The target is an IclR family transcriptional regulator from Desulfovibrionaceae, and the sequence used here may cover only one domain of it. Its site is elongated and almost entirely helical, combining nonpolar patches with polar and basic side chains.

Target sequence: MKESNANAATLRCLRIVEMMAGRVLDGLSNKDLADALRCPPPTVSRDLDTLMRAGWVQRLETGRWSLTPRPLQVAQAYSNHVTRTTTRIAELNQRIVSGALAMGGTGAA

Starting design, a 65-residue minibinder: MSEFARGILDLMASEMRSKLDRHIERMARAGGLSPEQVEALREEADAGVEQFIREFVEEEERRSS

Modelled complex:
Amino acid sequence: MKESNANAATLRCLRIVEMMAGRVLDGLSNKDLADALRCPPPTVSRDLDTLMRAGWVQRLETGRWSLTPRPLQVAQAYSNHVTRTTTRIAELNQRIVSGALAMGGTGAA
Amino acid sequence: MSEFARGILDLMASEMRSKLDRHIERMARAGGLSPEQVEALREEADAGVEQFIREFVEEEERRSS
């Protein structure tokens, strides 16, 4: 069955990244990943190659795998954009609400 | 950029939009905002998401050269 092979691979890659986030110093082996994901080692090898070509993982001198800085950089960019955008929305909303309150509540001259 | 990077970008942008929409809905309800006022907040949210997407794509293109 080839139902959503691309979807399955993407989800598996994300799970690999999550697992590696807990093992930053030592990394994880193909076997560690295959065992945890209940996937054949060749499937995990393909996923690791995909992640490496995307720049998200690197192969250590030990043969184990760990994250590069890229996933952290992406997460930080996401967080920064959410923070900036939320702040700007809150400021705009406050001006809207203050104007409405001034007209409806305390119309000081 | 890779199919994986595209997939991640789509997921993160969708999540960011969803989060911002929930915030705007709460503010609109609490403040009794008109549809026009809600649209102003949504434009700001859209700009933030677009900027995230732009930065992501630019970095992916820089790294692939």

All structures and binding effects described here are computed, not measured. The binder meets the target with two helices. Each variant is made from the baseline, the best design so far, and edited positions always belong to the binder.

## Variant 1: position 37

The edit is Q to N at position 37, where the glutamine of helix 2 rests on target I96. Relative to the baseline, this variant is predicted to bind about the same, and it is not kept. The asparagine still reaches target I96, which suggests that either amide length serves, although binder M27 loses target A90 and binder L41 loses target I89.

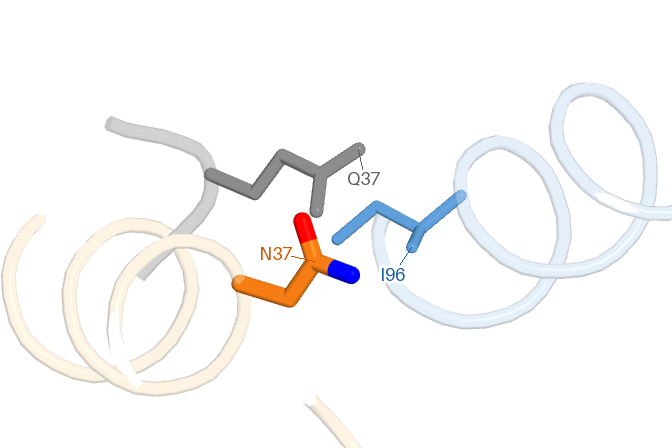
Q to N at position 37 beside target I96, with the old side chain in gray, the new one in orange and target residues in blue. Each close-up shows one of several predicted models, with close polar atoms joined by dashes; the text goes by what most predictions agree on, which may be fewer bonds.

## Variant 2: position 56

F to I at position 56 replaces a helix 2 ring that lies against target V74. The edit makes predicted binding little different, so the baseline stands. Isoleucine keeps that contact, which apparently needs no aromatic ring. Elsewhere, binder Q51 leaves target H81, and binder R63 loses its hydrogen bond to the backbone of target A54.

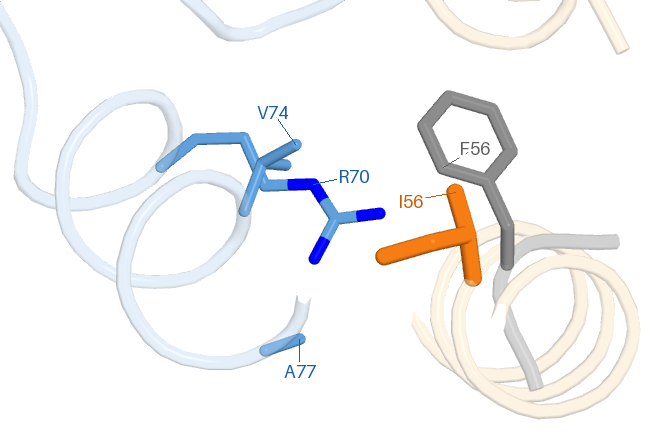
F to I at position 56, with target R70, V74 and A77.

## Variant 3: positions 27, 37 and 52

This variant combines M to I at position 27, Q to E at position 37 and F to Q at position 52. Binder M27 touches target I89, A90 and N93, binder Q37 touches target I96, and binder F52 touches target A77, Y78 and H81. For this variant, we'd expect binding to be far weaker than the baseline's, and it is discarded.

The binder can no longer be placed reliably on the target. Trading a ring for a polar amide while shortening the methionine may remove too much nonpolar surface, but no single edit can be blamed.

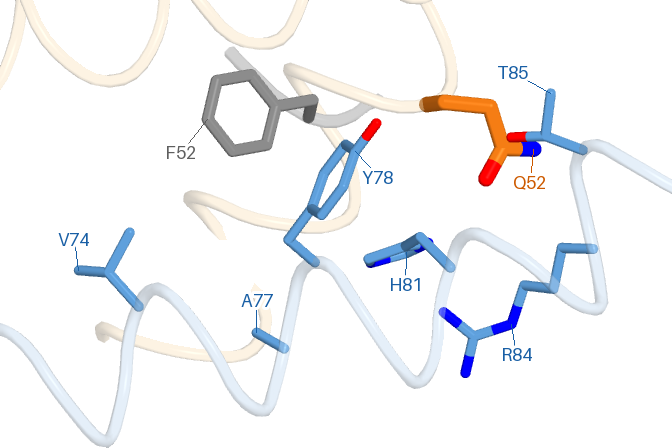
F to Q at position 52, with target residues including A77, Y78 and H81.

## Variant 4: positions 11 and 56

The edits are L to D at position 11, which only grazes target L14, and F to Y at position 56, which contacts target V74. Relative to the baseline, the pair is predicted to bind about equally well, and neither edit is retained. The aspartate has no stable partner, the tyrosine stays on target V74, and binder R63 loses its hydrogen bond to target A54. Position 11 probably lies far enough toward the rim to accept a charge.

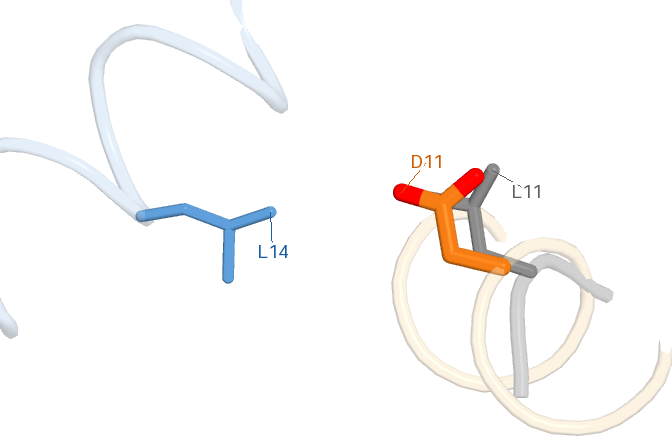
L to D at position 11, with target L14.

## Variant 5: positions 51 and 55

Q to E at position 51 accompanies E to D at position 55. Both original helix 2 residues lie against target H81, and binder E55 also hydrogen-bonds to it. Together the edits make predicted binding stronger, and both enter the baseline.

Binder E51 now forms salt bridges with target R84 and R88, while the shorter binder D55 preserves the packing and hydrogen bond to target H81. Placing a carboxylate beside the arginines is a plausible source of the gain, though neither edit is tested alone.

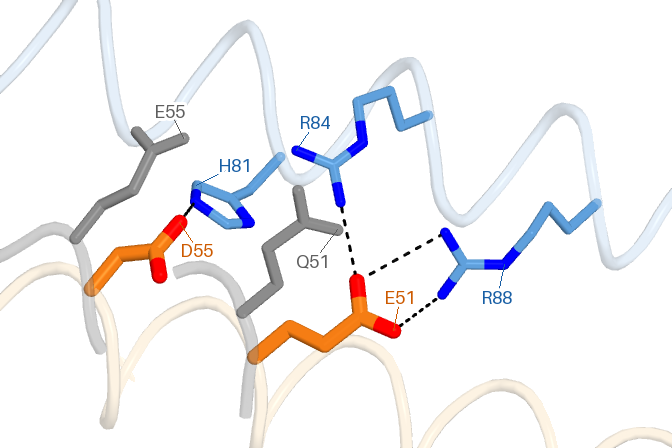
Q to E at position 51 and E to D at position 55, with target H81, R84 and R88.

## Variant 6: positions 11 and 33

The edits are L to R at position 11 and, in the binder's loop, L to F at position 33. The first leucine skims target T10, L11 and L14, and the second skims target N93, I96 and V97. For this variant, we'd expect binding on par with the baseline's, so it is set aside. The arginine settles against target L11 and the phenylalanine against target N93, I96 and V97. Closer contact at these edges seems to add little.

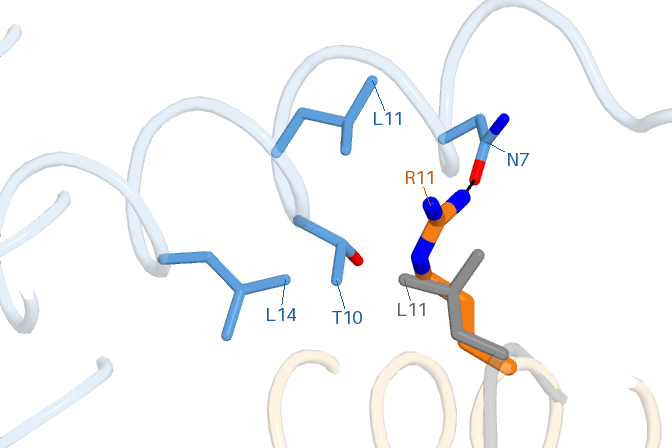
L to R at position 11, with target N7, T10, L11 and L14.

## Variant 7: positions 52 and 63

F to L at position 52 is paired with R to Y at position 63. Binder F52 sits on target Y78 and H81, while binder R63 hydrogen-bonds to the backbone of target A54 and lies against the like-charged target R70. Relative to the baseline, the pair is predicted to bind far worse and is rejected.

The leucine now meets target R88 and I89, and the tyrosine has no lasting contact. Binder F4 loses target T50, binder M16 loses its backbone hydrogen bond to target Y78, and binder E44 no longer rests on target R88. This suggests that the whole binder has shifted, without showing which edit is responsible.

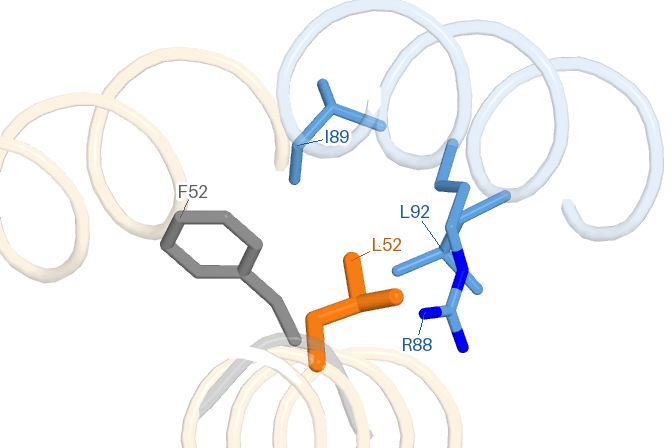
F to L at position 52, with the old binder laid onto the new pose beside target R88, I89 and L92.

## Variant 8: positions 4 and 47

The edits are F to H at position 4 and A to N at position 47. Binder F4 nestles among target T10, C13, L14, T50, L51 and W56, whereas binder A47 just brushes target R88. The edits make predicted binding weaker and are dropped. The histidine retains only target T50, and the asparagine remains marginal. A smaller, more polar ring probably suits this largely nonpolar pocket poorly, although the edits are not separated.

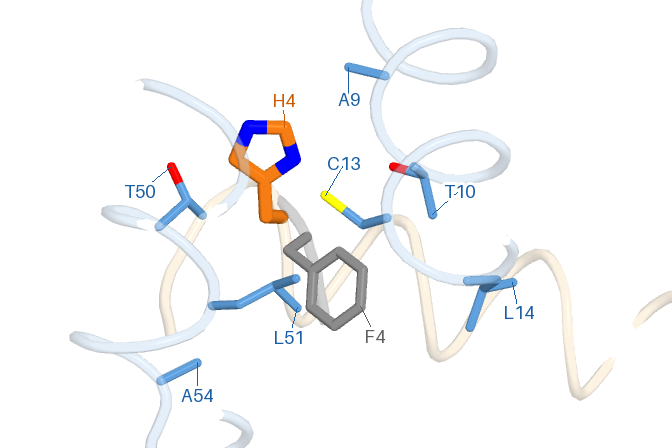
F to H at position 4, with target residues including C13, L14, T50 and L51.

## Variant 9: positions 5, 23 and 31

Helix 1 receives A to L at position 5, H to M at position 23 and G to N at position 31. Of the original residues, only the histidine has a steady contact, with target T86. For this variant, we'd expect binding to be stronger than the baseline's, and all three edits are carried forward.

The leucine covers target A54 and W56, the methionine spans target T86, I89 and A90, and the asparagine hydrogen-bonds to target N93 while touching target V97. Binder F4 gains target A54 and binder M16 gains target T85, although binder E44 loses its packing and binder R63 its hydrogen bond. Broader coverage along helix 1 likely explains the gain, but the credit cannot be divided among the edits.

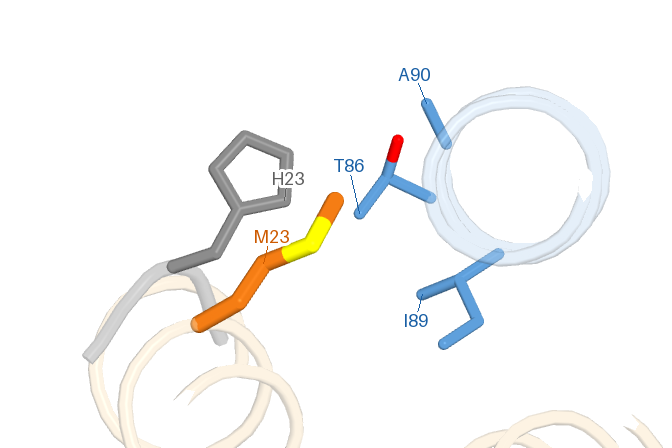
H to M at position 23, with target T86, I89 and A90.

## Variant 10: positions 2 and 20

The edits are S to Q at position 2, which has no stable partner, and L to R at position 20, which rests on target T85. Relative to the baseline, the variant is predicted to bind far worse and is not adopted.

The glutamine hydrogen-bonds to the backbone of target T50 and touches target A54, but the arginine finds no steady contact. Binder M16 loses target T85 and its hydrogen bond to target Y78, and target I89 exchanges binder I24 for binder A45. A long, charged side chain probably disrupts the nonpolar middle of helix 1, though the glutamine may also contribute.

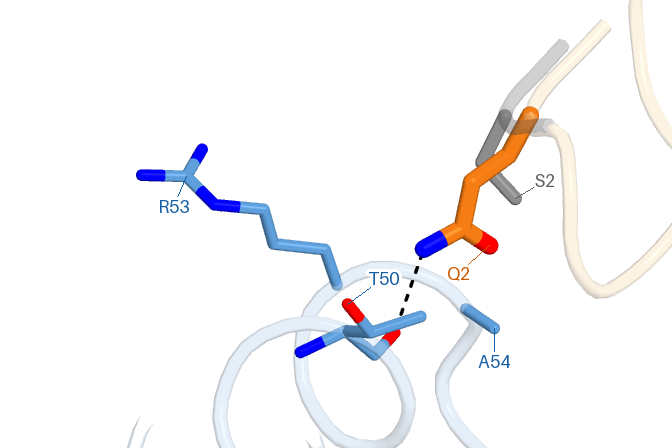
S to Q at position 2, with target T50, R53 and A54.

## Variant 11: positions 12, 16 and 52

This variant has M to Y at position 12, M to D at position 16 and F to M at position 52. All three original residues touch target Y78. Binder M12 also meets target V74, binder M16 meets target H81, V82 and T85, and binder F52 meets target H81. The edits make predicted binding far weaker and are discarded. No trustworthy bound arrangement emerges. Burying an aspartate at the center of the interface is a likely cost, but the other edits may matter too.

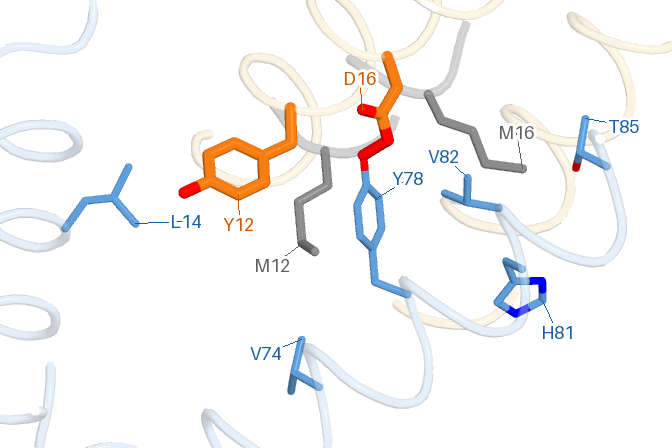
M to D at position 16 and M to Y at position 12, with target residues including V74, Y78, H81 and V82.

## Variant 12: positions 23, 59 and 63

The edits are M to L at position 23, E to D at position 59 and R to Q at position 63. The methionine covers target T86, I89 and A90, the glutamate hardly reaches target R70, and the arginine lies against that same residue. For this variant, we'd expect binding to roughly match the baseline's, and it is not kept.

The leucine holds only target T86. The aspartate forms a salt bridge with target R70, the glutamine touches it without charge repulsion, and binder E44 regains target R88 and I89. These gains and losses may cancel, or each may be small.

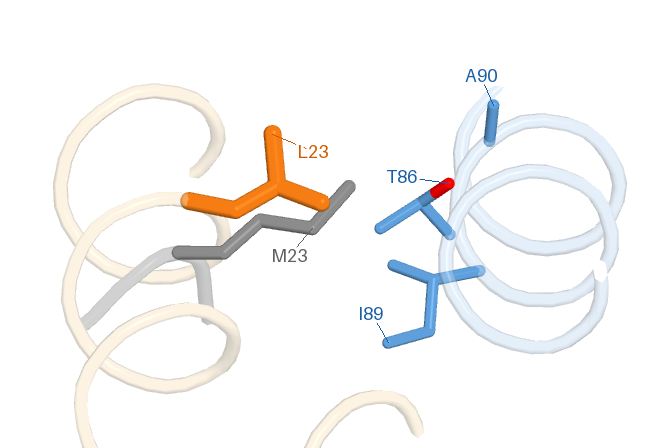
M to L at position 23, with target T86, I89 and A90.

## Variant 13: position 23

M to Y at position 23 puts a ring where methionine contacts target T86, I89 and A90. Relative to the baseline, the edit is predicted to bind about the same, so methionine stays. Tyrosine keeps target T86 and I89 but not A90, and binder M16 loses target T85. This surface appears to accept several side-chain shapes.

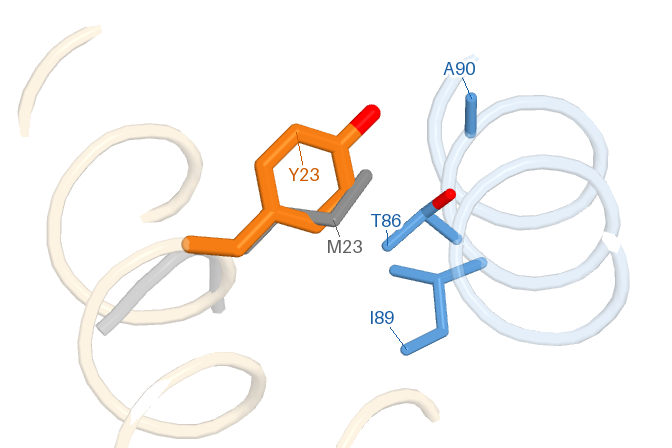
M to Y at position 23, with target T86, I89 and A90.

## Variant 14: position 8

I to V at position 8 trims a helix 1 side chain that touches target L14 and W56. The edit makes predicted binding stronger and joins the baseline. Valine keeps only target W56, while binder F4 picks up target L14. Farther away, binder E44 regains target R88 and I89, and binder E51 loses its salt bridge with target R84. The smaller residue may let the neighboring phenylalanine seat more fully in its pocket.

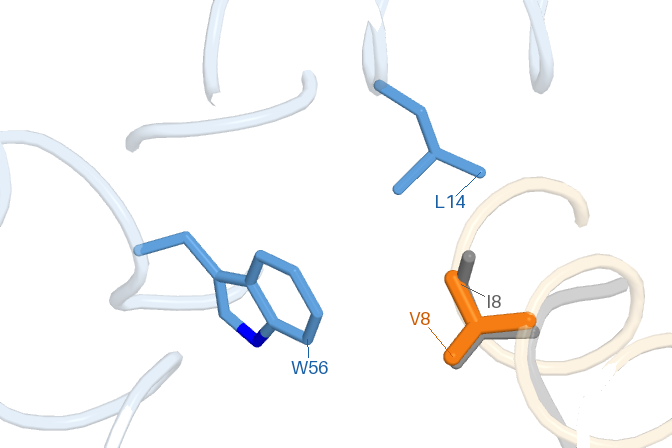
I to V at position 8, with target L14 and W56.

## Variant 15: positions 31, 36 and 55

The edits are N to Q at position 31, E to I at position 36 and D to S at position 55. The asparagine hydrogen-bonds to target N93 and touches target V97, the glutamate has no regular partner, and the aspartate hydrogen-bonds to target H81. For this variant, we'd expect binding comparable to the baseline's, and none of the edits is retained.

Glutamine reproduces the asparagine's contacts, isoleucine grazes target M103, and serine scarcely reaches target H81. The hydrogen bond from position 55 therefore seems dispensable in this combination.

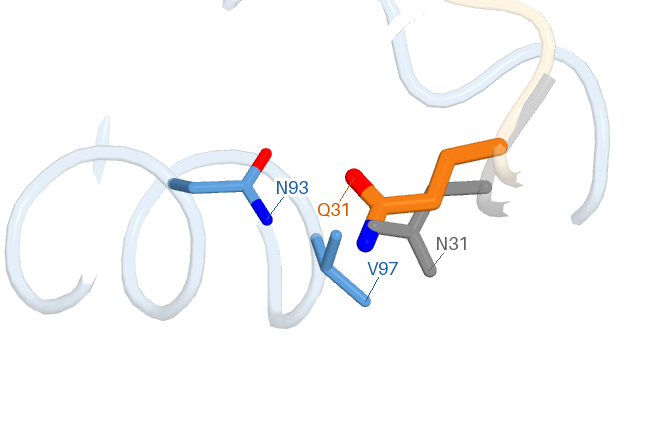
N to Q at position 31, with target N93 and V97.

## Variant 16: positions 4 and 45

F to M at position 4 comes with A to Y at position 45. The phenylalanine sits among target T10, C13, L14, T50, L51, A54 and W56, and the alanine lightly touches target T85 and I89. Relative to the baseline, the pair is predicted to bind worse and is dropped.

Methionine reaches only target C13, T50 and L51, binder V8 takes up target L14, and the tyrosine stays peripheral. A flexible chain probably fills the pocket less well than a broad ring, although a cost at position 45 is not excluded.

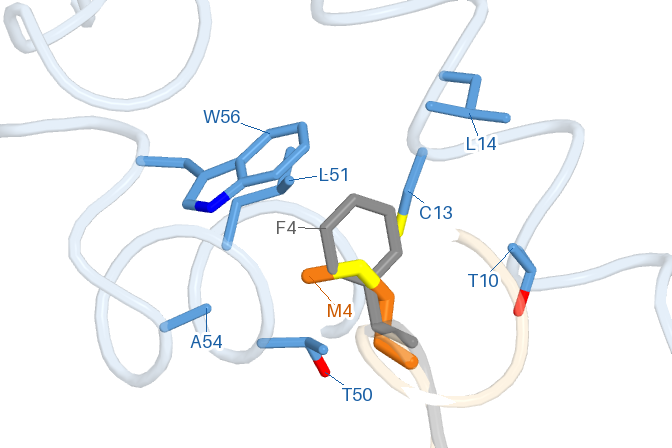
F to M at position 4, with target residues including C13, L14, T50, L51 and W56.

## Variant 17: positions 36 and 52

The edits are E to H at position 36, which lacks a steady contact, and F to L at position 52, which lies on target Y78 and H81. They make predicted binding essentially no different, and the baseline holds. The histidine remains unengaged, the leucine keeps the ring's partners, and binder F56 gains target V74. Leucine thus seems adequate here, so the predicted loss in variant 7 may reflect its tyrosine, the pairing or the earlier baseline.

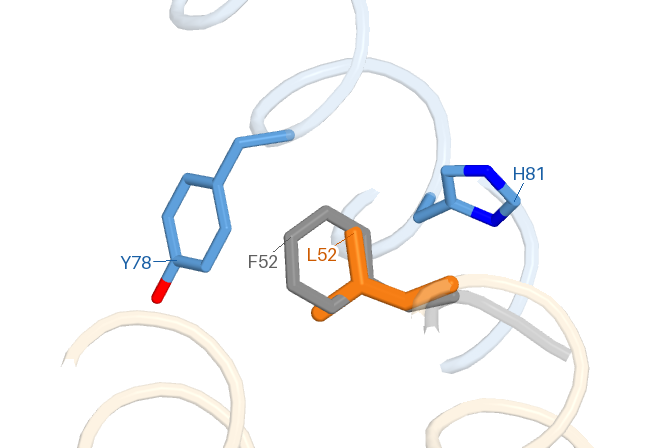
F to L at position 52, with target Y78 and H81.

## Variant 18: position 59

E to D at position 59 shortens a helix 2 acid in only slight contact with target R70. For this variant, we'd expect binding on par with the baseline's, and it is not adopted. The aspartate forms a salt bridge with target R70, and binder E51 recovers its bridge with target R84. The contacts alone do not explain the absence of a gain, though ion pairs exposed to water often contribute little.

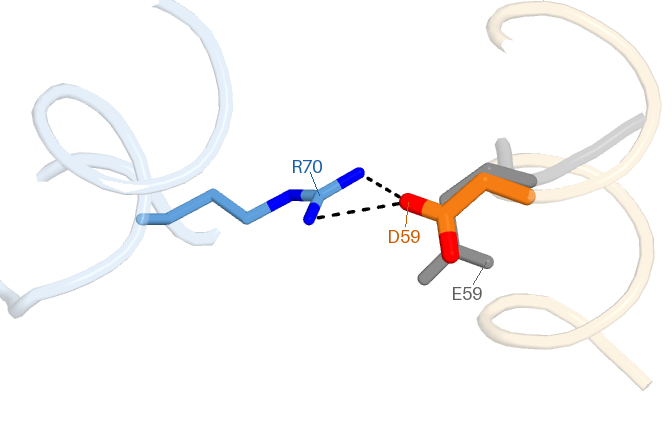
E to D at position 59, with target R70.

## The resulting design and the target's preferences

The best design overall is variant 14: MSEFLRGVLDLMASEMRSKLDRMIERMARANGLSPEQVEALREEADAGVEEFIRDFVEEEERRSS

It carries A to L at position 5, I to V at position 8, H to M at position 23, G to N at position 31, Q to E at position 51 and E to D at position 55. It is predicted to bind far better than the starting design, and its interface is modelled with confidence.

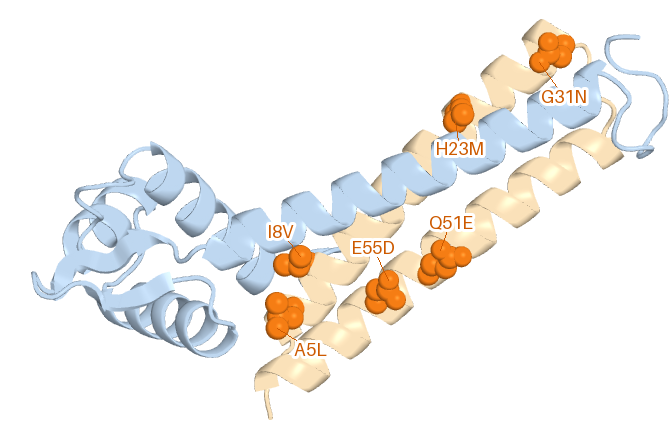
The final complex, with the target in pale blue, the binder in pale orange and side chains that differ from the start as orange spheres.

The predictions favor a long nonpolar face on binder helix 1. At one end, they prefer phenylalanine at position 4 in the pocket around target C13, L14, L51 and W56, flanked by leucine at position 5 and valine rather than isoleucine at position 8. In the middle, binder M12, M16 and L20 cover the target from V74 to T85. Farther along, binder M23, I24 and M27 gather around target I89, with leucine or tyrosine also tolerated at position 23, and either amide at position 31 can hydrogen-bond to target N93.

On helix 2, the predictions favor a hydrophobic residue at position 52, phenylalanine or in some settings leucine, against target Y78 and H81, and an acid at position 51 near target R88. Extra contact at positions 11 and 33, or a further salt bridge to target R70, brings no evident predicted benefit. The changes to avoid, all inferred from combined edits, are replacing the ring at position 4 with histidine or methionine, putting a charge at position 16 or 20, and making position 52 polar.